User: The target is the HemN C-terminal domain-containing protein from Devosia, and the binder is a nanobody.
Target sequence: MGRDAVLEGAQPLDIEQLQLLAQGRSATASPQQLARIEAKGWLETVGGIHLITLTGRTLLERRPFNLG
Starting nanobody, numbered straight along the chain: EVQLVESGGGLVQAGDSLRLSCTASGRTISNYVTAWFRQAPGKEREFVSVIRWSGGSTDYADSVRGRFSISADSAKNTVYLQMNSLKPEDTAVYYCAVLPRSGGGSRFYDRIPAHWGQGTQVTVSS
Nothing here has been measured: the structures and every effect on binding are computer predictions. Take the starting design as the first parent, meaning the best design so far. Would you please tell me where the P113Q variant stands relative to it in terms of binding the target?

Advisor: Well ahead of the parent, by prediction, so P113Q is carried forward. Position 113 is in CDR3, the binder's long third loop. Neither the old proline nor the new glutamine does more than graze the target's G47. The visible change is next door, where the binder's A114 now forms a backbone-to-backbone hydrogen bond with G47. Proline is unusually rigid, so removing it may let this stretch of loop settle against the target, though that is an inference.

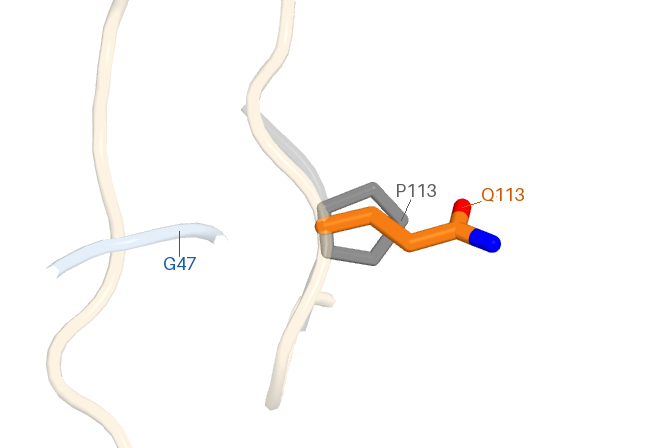
Close-up of P113Q, with the old side chain in gray, the new one in orange and the target's G47 in blue. The close-ups each come from a single predicted structure, whose polar contacts are dashed; the description keeps to bonds found in a majority of the models.

User: So the parent now carries Q113. Suppose someone swapped in D59G, at the end of CDR2. Would that be an upgrade for binding?

Advisor: No, a downgrade, and a large one in the predictions; the parent stays as it was. In the parent, D59 rests against the target's R57 and forms a salt bridge with it, negative charge against positive. Glycine has no side chain, so it can offer neither. The model finds no placement for this variant that it trusts, which means there are no new contacts to read. Losing the charge pair is a likely reason for the drop.

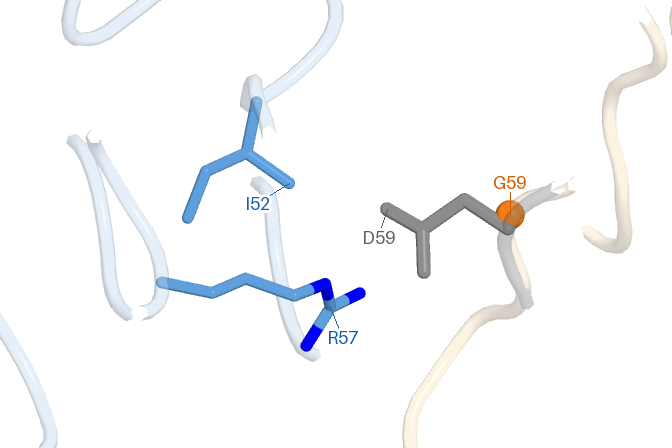
Close-up of D59G, laid onto the earlier design's pose, with the target's I52 and R57 drawn.

User: Is I112L an upgrade? That one is back in CDR3, swapping one greasy side chain for another of the same size.

Advisor: No, more of a sidegrade: its predicted binding is about equal to the parent's, and I112 stays. The isoleucine only brushes the target's G47 and G48. With leucine, the backbone at 112 is modelled in a hydrogen bond with G48. That looks like a gain on paper, yet the ranking hardly moves. One extra contact in a model need not mean a better binder, and a swap this conservative gives little reason to expect a big shift.

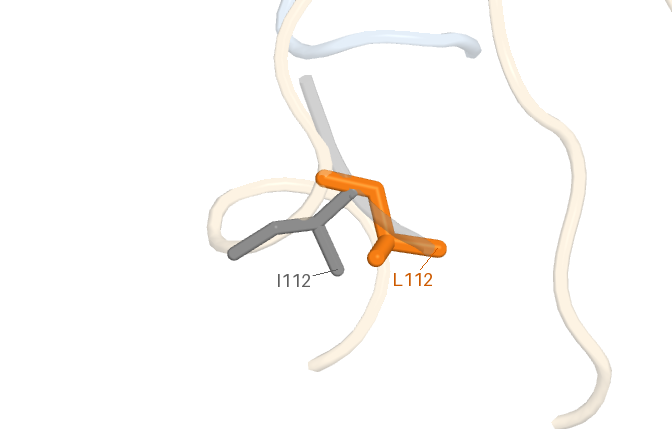
Close-up of I112L, where no target residue is close enough to be drawn.

User: A114 is the CDR3 residue whose backbone began pairing with G47 in the first trial. Does A114H strengthen how the binder holds onto the target?

Advisor: No, binding is predicted to get much weaker, and alanine is kept. In the parent, A114 contributes through its backbone, hydrogen-bonded to the backbone of the target's G47, while its own side chain is tiny. Histidine is far larger. The model can't settle on a reliable arrangement for the variant, so the fate of that hydrogen bond is unknown. A plausible reading is that a bulky ring is hard to fit where the two backbones run this close.

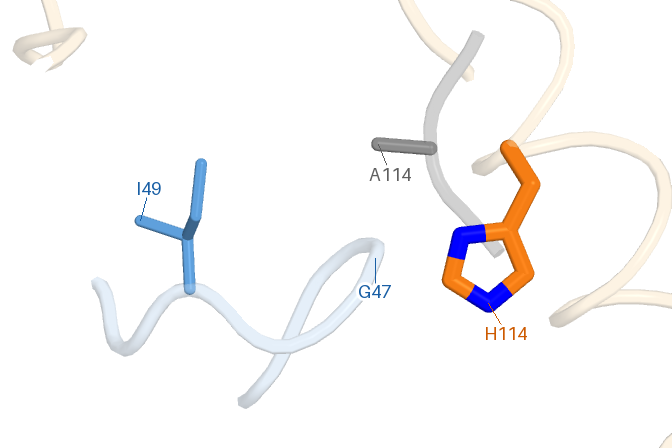
Close-up of A114H, with the target's G47 and I49 drawn.

User: Now CDR2 again. Where would R52H stand relative to the parent for binding?

Advisor: Far behind it, according to the predictions, so R52 remains. The arginine forms a salt bridge with the target's E44, a positive side chain meeting a negative one. Histidine is shorter and is mostly uncharged at neutral pH, so it is a poor stand-in for arginine in that role. No dependable pose comes out for the variant, so the loss of the bridge is inferred rather than seen.

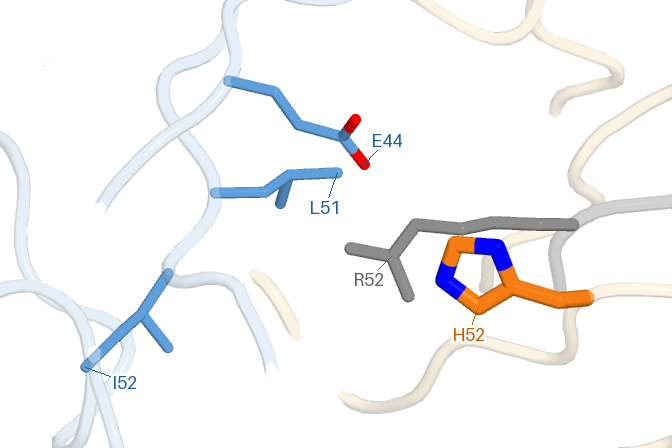
Close-up of R52H, with the target's E44, L51 and I52 drawn.

User: Suppose someone swapped in P100E, near the start of CDR3. Would that be an upgrade?

Advisor: No, a downgrade, with a steep predicted loss, and the parent is unchanged. P100 touches the target through its backbone, which hydrogen-bonds with the backbone of G47. The mutation therefore doesn't remove a side-chain contact. What it does remove is proline's stiffness, and a flexible, charged glutamate may not hold the loop in the same shape. The variant's own placement is too uncertain to test that idea.

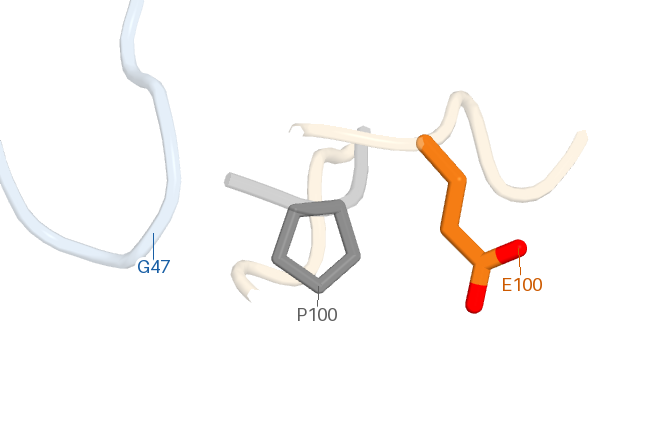
Close-up of P100E, with the target's G47 drawn.

User: D59 came up earlier with glycine. Is D59Y an upgrade, given that tyrosine at least brings a large side chain?

Advisor: No, a downgrade, again by a wide margin in the predictions, so D59 stays. Aspartate's contacts are its packing against the target's R57 and the salt bridge to the same residue. Tyrosine has plenty of surface but no negative charge to offer an arginine. The model gives no trustworthy position for it. With glycine and tyrosine both faring badly, size alone doesn't seem to make up for the missing charge.

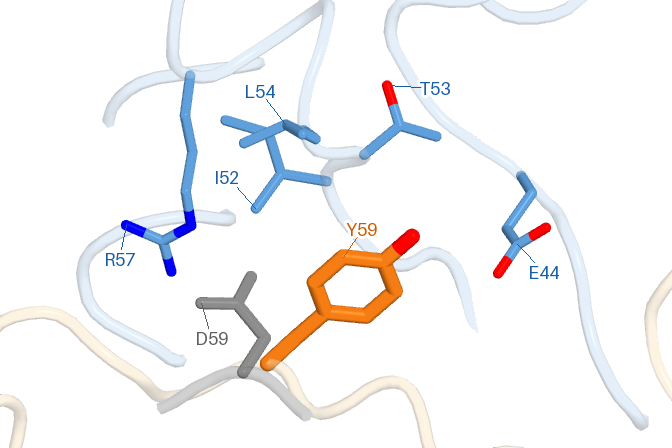
Close-up of D59Y, with the target's E44, I52, T53, L54 and R57 drawn.

User: Next is L99, in CDR3. Does L99F strengthen the binder's hold?

Advisor: No, the predicted binding becomes much weaker, and leucine is retained. In the parent, L99 nestles against the target's V46 and I49, one greasy surface on another. Phenylalanine is still greasy and still meets V46, but it touches G47 in place of I49. Meanwhile A114 loses its backbone hydrogen bond with G47. The larger, flat ring may push the loop out of its place, which would fit both changes.

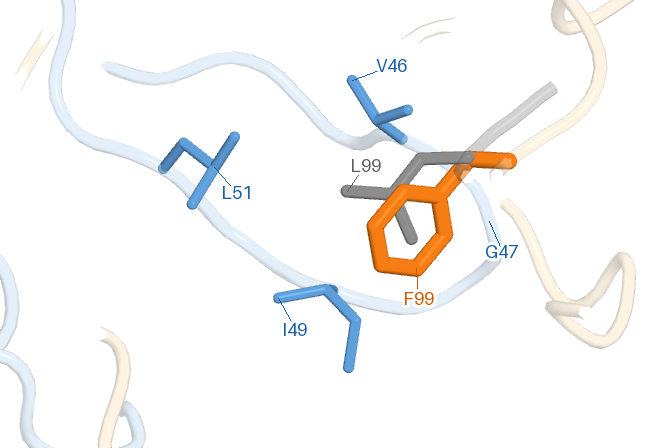
Close-up of L99F, with the target's V46, G47, I49 and L51 drawn.

User: Position 113 turned from proline to glutamine at the outset. Where does Q113T rank against the parent?

Advisor: Behind it; the predicted loss is plain but not among the largest. Glutamine is kept. Both side chains only skim the target's G47, and no other contact is reported to change, so the contacts don't explain the result. What can be said is that replacing the proline isn't the whole story: which residue takes its place seems to matter too.

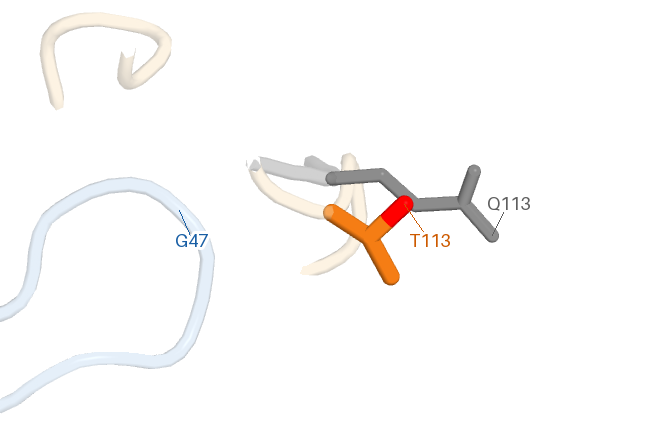
Close-up of Q113T, with the target's G47 drawn.

User: Suppose D59N went into the parent. Asparagine is nearly the same size and shape as aspartate. Would it be an upgrade for binding?

Advisor: No, a downgrade, and the predicted drop is large; aspartate stays. This is the most telling swap at 59 so far, because it changes little except the charge. Asparagine is polar but neutral, so it can't form the salt bridge that D59 makes with the target's R57. The variant has no firm modelled pose, but the comparison suggests that the negative charge itself is what counts here.

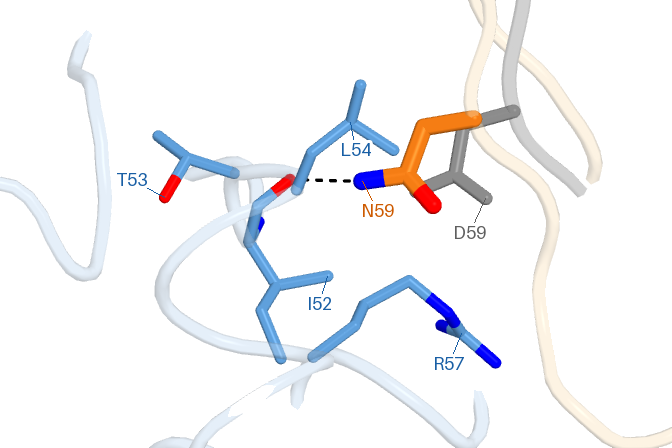
Close-up of D59N, with the target's I52, T53, L54 and R57 drawn.

User: Is L99Y an upgrade? It resembles the phenylalanine variant with a hydroxyl group added.

Advisor: No, a downgrade, far below the parent in the predictions, so L99 holds its place. Leucine packs on the target's V46 and I49, both greasy. Tyrosine is bulkier and carries a polar group, which is a doubtful match for that surface. Its pose is too unsure to show where the ring would go. Like phenylalanine, it suggests that an aromatic ring is a poor replacement for leucine at this spot.

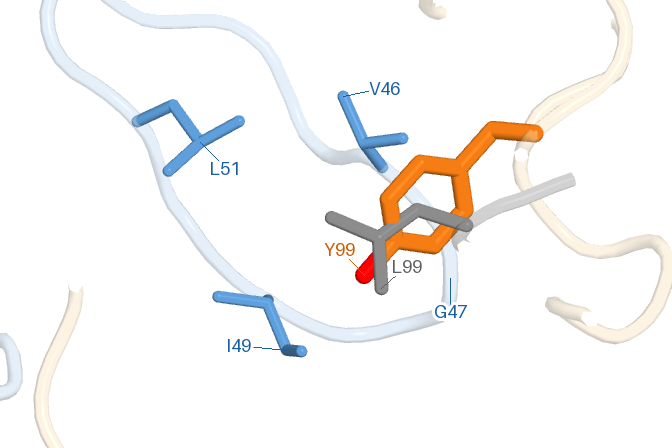
Close-up of L99Y, with the target's V46, G47, I49 and L51 drawn.

User: And A114Y, another ring at the position where histidine was tried? Does it strengthen binding?

Advisor: No, binding is expected to be much weaker, and A114 is left alone. The parent's alanine has its backbone hydrogen-bonded to that of the target's G47, and tyrosine would bring a big side chain into that close meeting. The model again fails to place the complex with any confidence. Histidine and tyrosine differ in chemistry but share bulk, so size is the likelier problem.

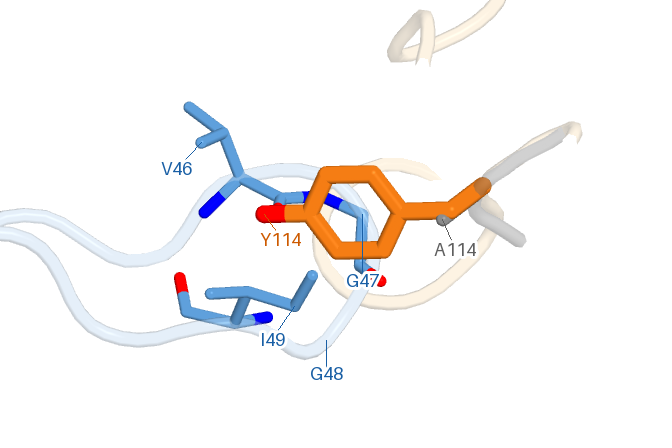
Close-up of A114Y, laid onto the earlier design's pose, with the target's V46, G47, G48 and I49 drawn.

User: Tryptophan is the largest of the greasy aromatics. Where does L99W leave the design relative to the parent?

Advisor: Far behind, as the predictions have it, and leucine stays. This one is instructive because the local contacts look intact: W99 still packs on the target's V46 and I49. There is even a new salt bridge, between the binder's own E44 and the target's R25. What disappears is the backbone hydrogen bond between A114 and the target's G47, which also vanished with phenylalanine. Tryptophan's bulk may disturb the neighboring loop, and the extra salt bridge doesn't make up for it.

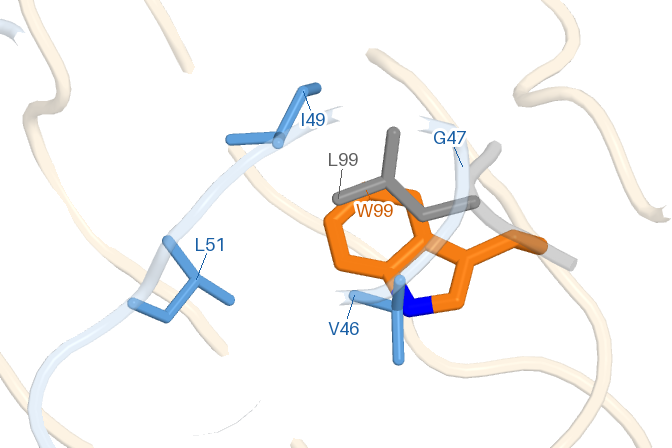
Close-up of L99W, with the target's V46, G47, I49 and L51 drawn.

User: Suppose someone swapped in S102D, further along CDR3. Would that be an upgrade?

Advisor: No, a downgrade, of moderate size by prediction, so the serine remains. S102 has only a faint contact with the target's T45, and with aspartate even that is gone, leaving no lasting contact at this position. T45 sits right after the target's E44 in the chain, so a new negative charge here may be unwelcome. That is a tentative reading, since so little contact was at stake.

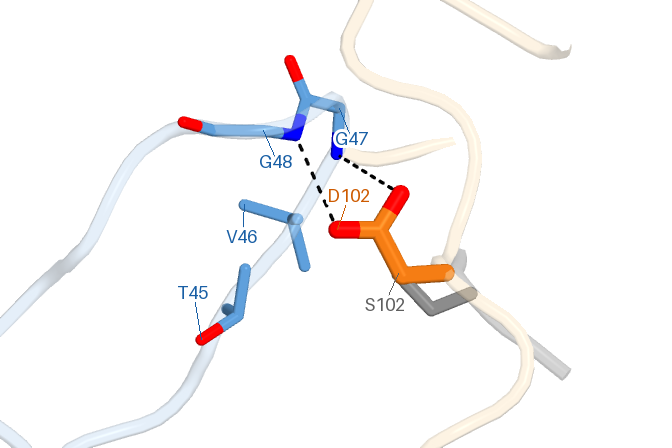
Close-up of S102D, with the target's T45, V46, G47 and G48 drawn.

User: Is G55E an upgrade? It puts a charged residue into CDR2, at a glycine that has no steady contact with the target.

Advisor: Yes, an upgrade, with a clear predicted gain, and it joins P113Q in the parent. E55 itself has no steady contact with the target either. The differences appear in CDR3: the binder's R101 now forms a salt bridge with the target's E44 and packs on V46, and A114 packs on G47 as well as pairing with it. Those contacts suit the target, but they don't show how a change at 55 brings them about.

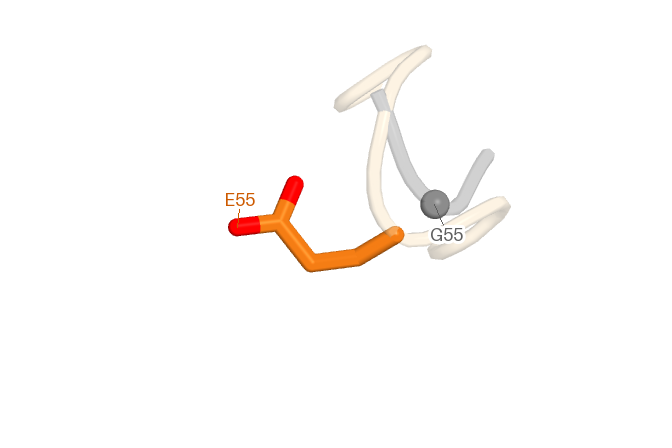
Close-up of G55E, where no target residue is close enough to be drawn.

User: With E55 and Q113 both in the parent, back to 59. Does D59E, which keeps the negative charge, strengthen the hold on the target?

Advisor: No, binding is predicted to weaken, though less severely than with glycine, tyrosine or asparagine. Aspartate stays. E59 keeps the salt bridge to the target's R57, but it packs on I52 instead of R57, and the backbone hydrogen bond between A114 and G47 is lost. Glutamate is one carbon longer, which may be enough to spoil the fit. Charge appears necessary at this position, but length matters too.

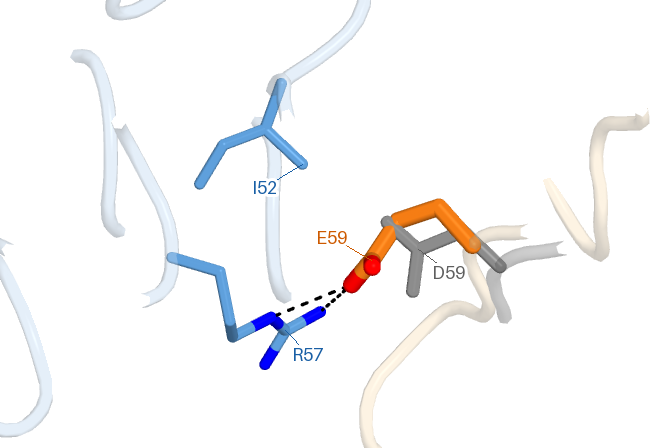
Close-up of D59E, with the target's I52 and R57 drawn.

User: Where does P100T stand relative to the parent? Threonine is small and uncharged, unlike the glutamate tried there before.

Advisor: Far behind in predicted binding, so P100 is kept. The parent's proline has its backbone hydrogen-bonded to that of the target's G47, and the threonine variant yields no pose worth relying on. Since a neutral residue does badly here as well, glutamate's charge can't be the whole explanation. The loss of proline's rigidity fits both results better.

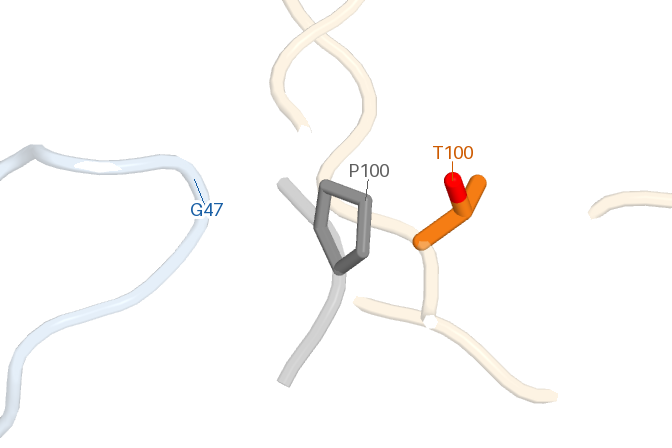
Close-up of P100T, laid onto the earlier design's pose, with the target's G47 drawn.

User: What about the opposite charge? Suppose someone swapped in P100R; would that be an upgrade?

Advisor: No, a downgrade, and the predictions make it a large one; proline remains. R100 merely grazes the target's V46 and G47, and the backbone hydrogen bond with G47 is gone. Packing is lost elsewhere too, between the binder's V50 and the target's L51, and between A114 and G47. Negative, neutral and positive replacements have now all done badly, which again points to proline's own stiffness.

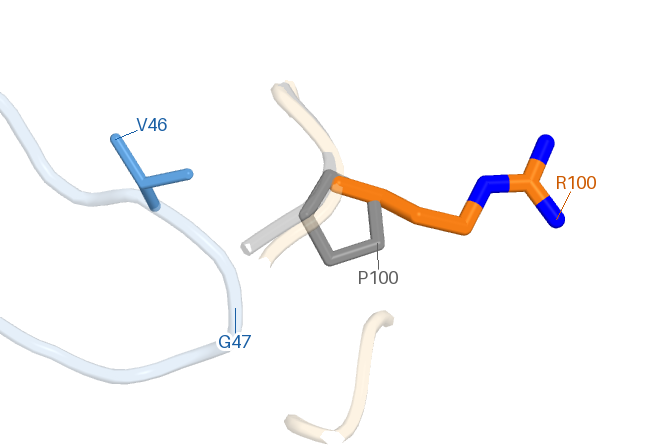
Close-up of P100R, with the target's V46 and G47 drawn.

User: Is D110G an upgrade? That residue is in CDR3 too.

Advisor: No, more of a sidegrade, with predicted binding about level with the parent, so D110 stays. Neither the aspartate nor the glycine has a steady contact with the target. Removing a charge that meets nothing would be expected to cost little, and that is how it turns out.

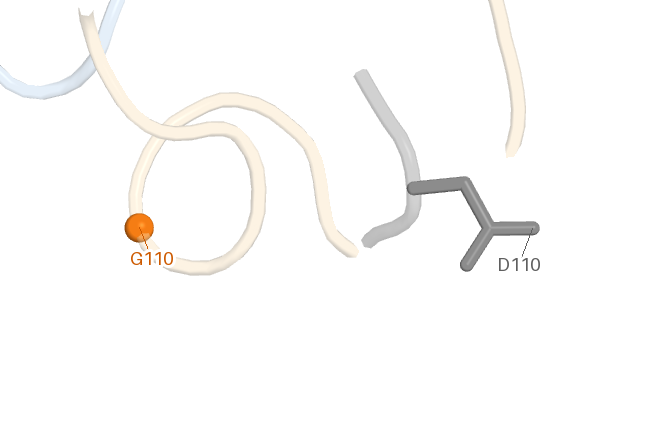
Close-up of D110G, with the old binder laid onto the new pose and no target residue close enough to be drawn.

User: Which design comes out on top, and what does it look like?

Advisor: The best is the parent as it now stands, the starting nanobody with P113Q/G55E. It is predicted to bind far better than the start, and its modelled interface is a confident one.
Final design: EVQLVESGGGLVQAGDSLRLSCTASGRTISNYVTAWFRQAPGKEREFVSVIRWSEGSTDYADSVRGRFSISADSAKNTVYLQMNSLKPEDTAVYYCAVLPRSGGGSRFYDRIQAHWGQGTQVTVSS

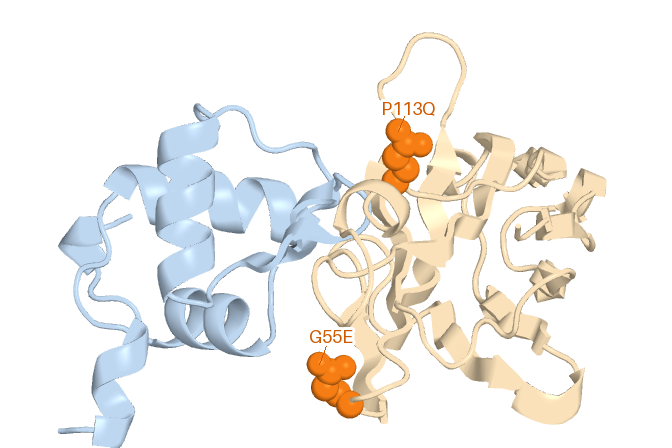
The whole final complex, with the target in pale blue, the binder in pale orange and the side chains that differ from the start as orange spheres.

User: So what does this target want from a binder?

Advisor: The predictions favor a greasy center with charge pairs around it. On the target, V46, I49 and L51 take greasy side chains: the binder's V33 and L99 on V46, F37 and W116 on I49, and F47 and V50 on L51. Of these, only L99 was varied. It favors leucine, and phenylalanine, tyrosine and tryptophan all look much worse, even when the packing survives.

The target's charged residues want opposite partners. R57 favors a negative side chain at 59, specifically aspartate: the neutral replacements fall far behind, and the longer glutamate falls behind by less. D62 also pairs with R57 but was never varied. The target's E44 favors arginine at 52, where histidine does badly, and R101 joins it in the final model.

The target's G47 and G48 are met largely by CDR3 backbone. Here the predictions favor a small residue at 114, proline at 100 and glutamine at 113, the last for reasons the contacts leave open. Avoid bulky rings at 114 and any of the tested replacements at 100. A negative charge at 102 also looks unhelpful.

Finally, positions away from the interface deserve a look. G55E is predicted to help without touching the target, while D110G makes little difference, so a lack of contact doesn't settle whether a position matters.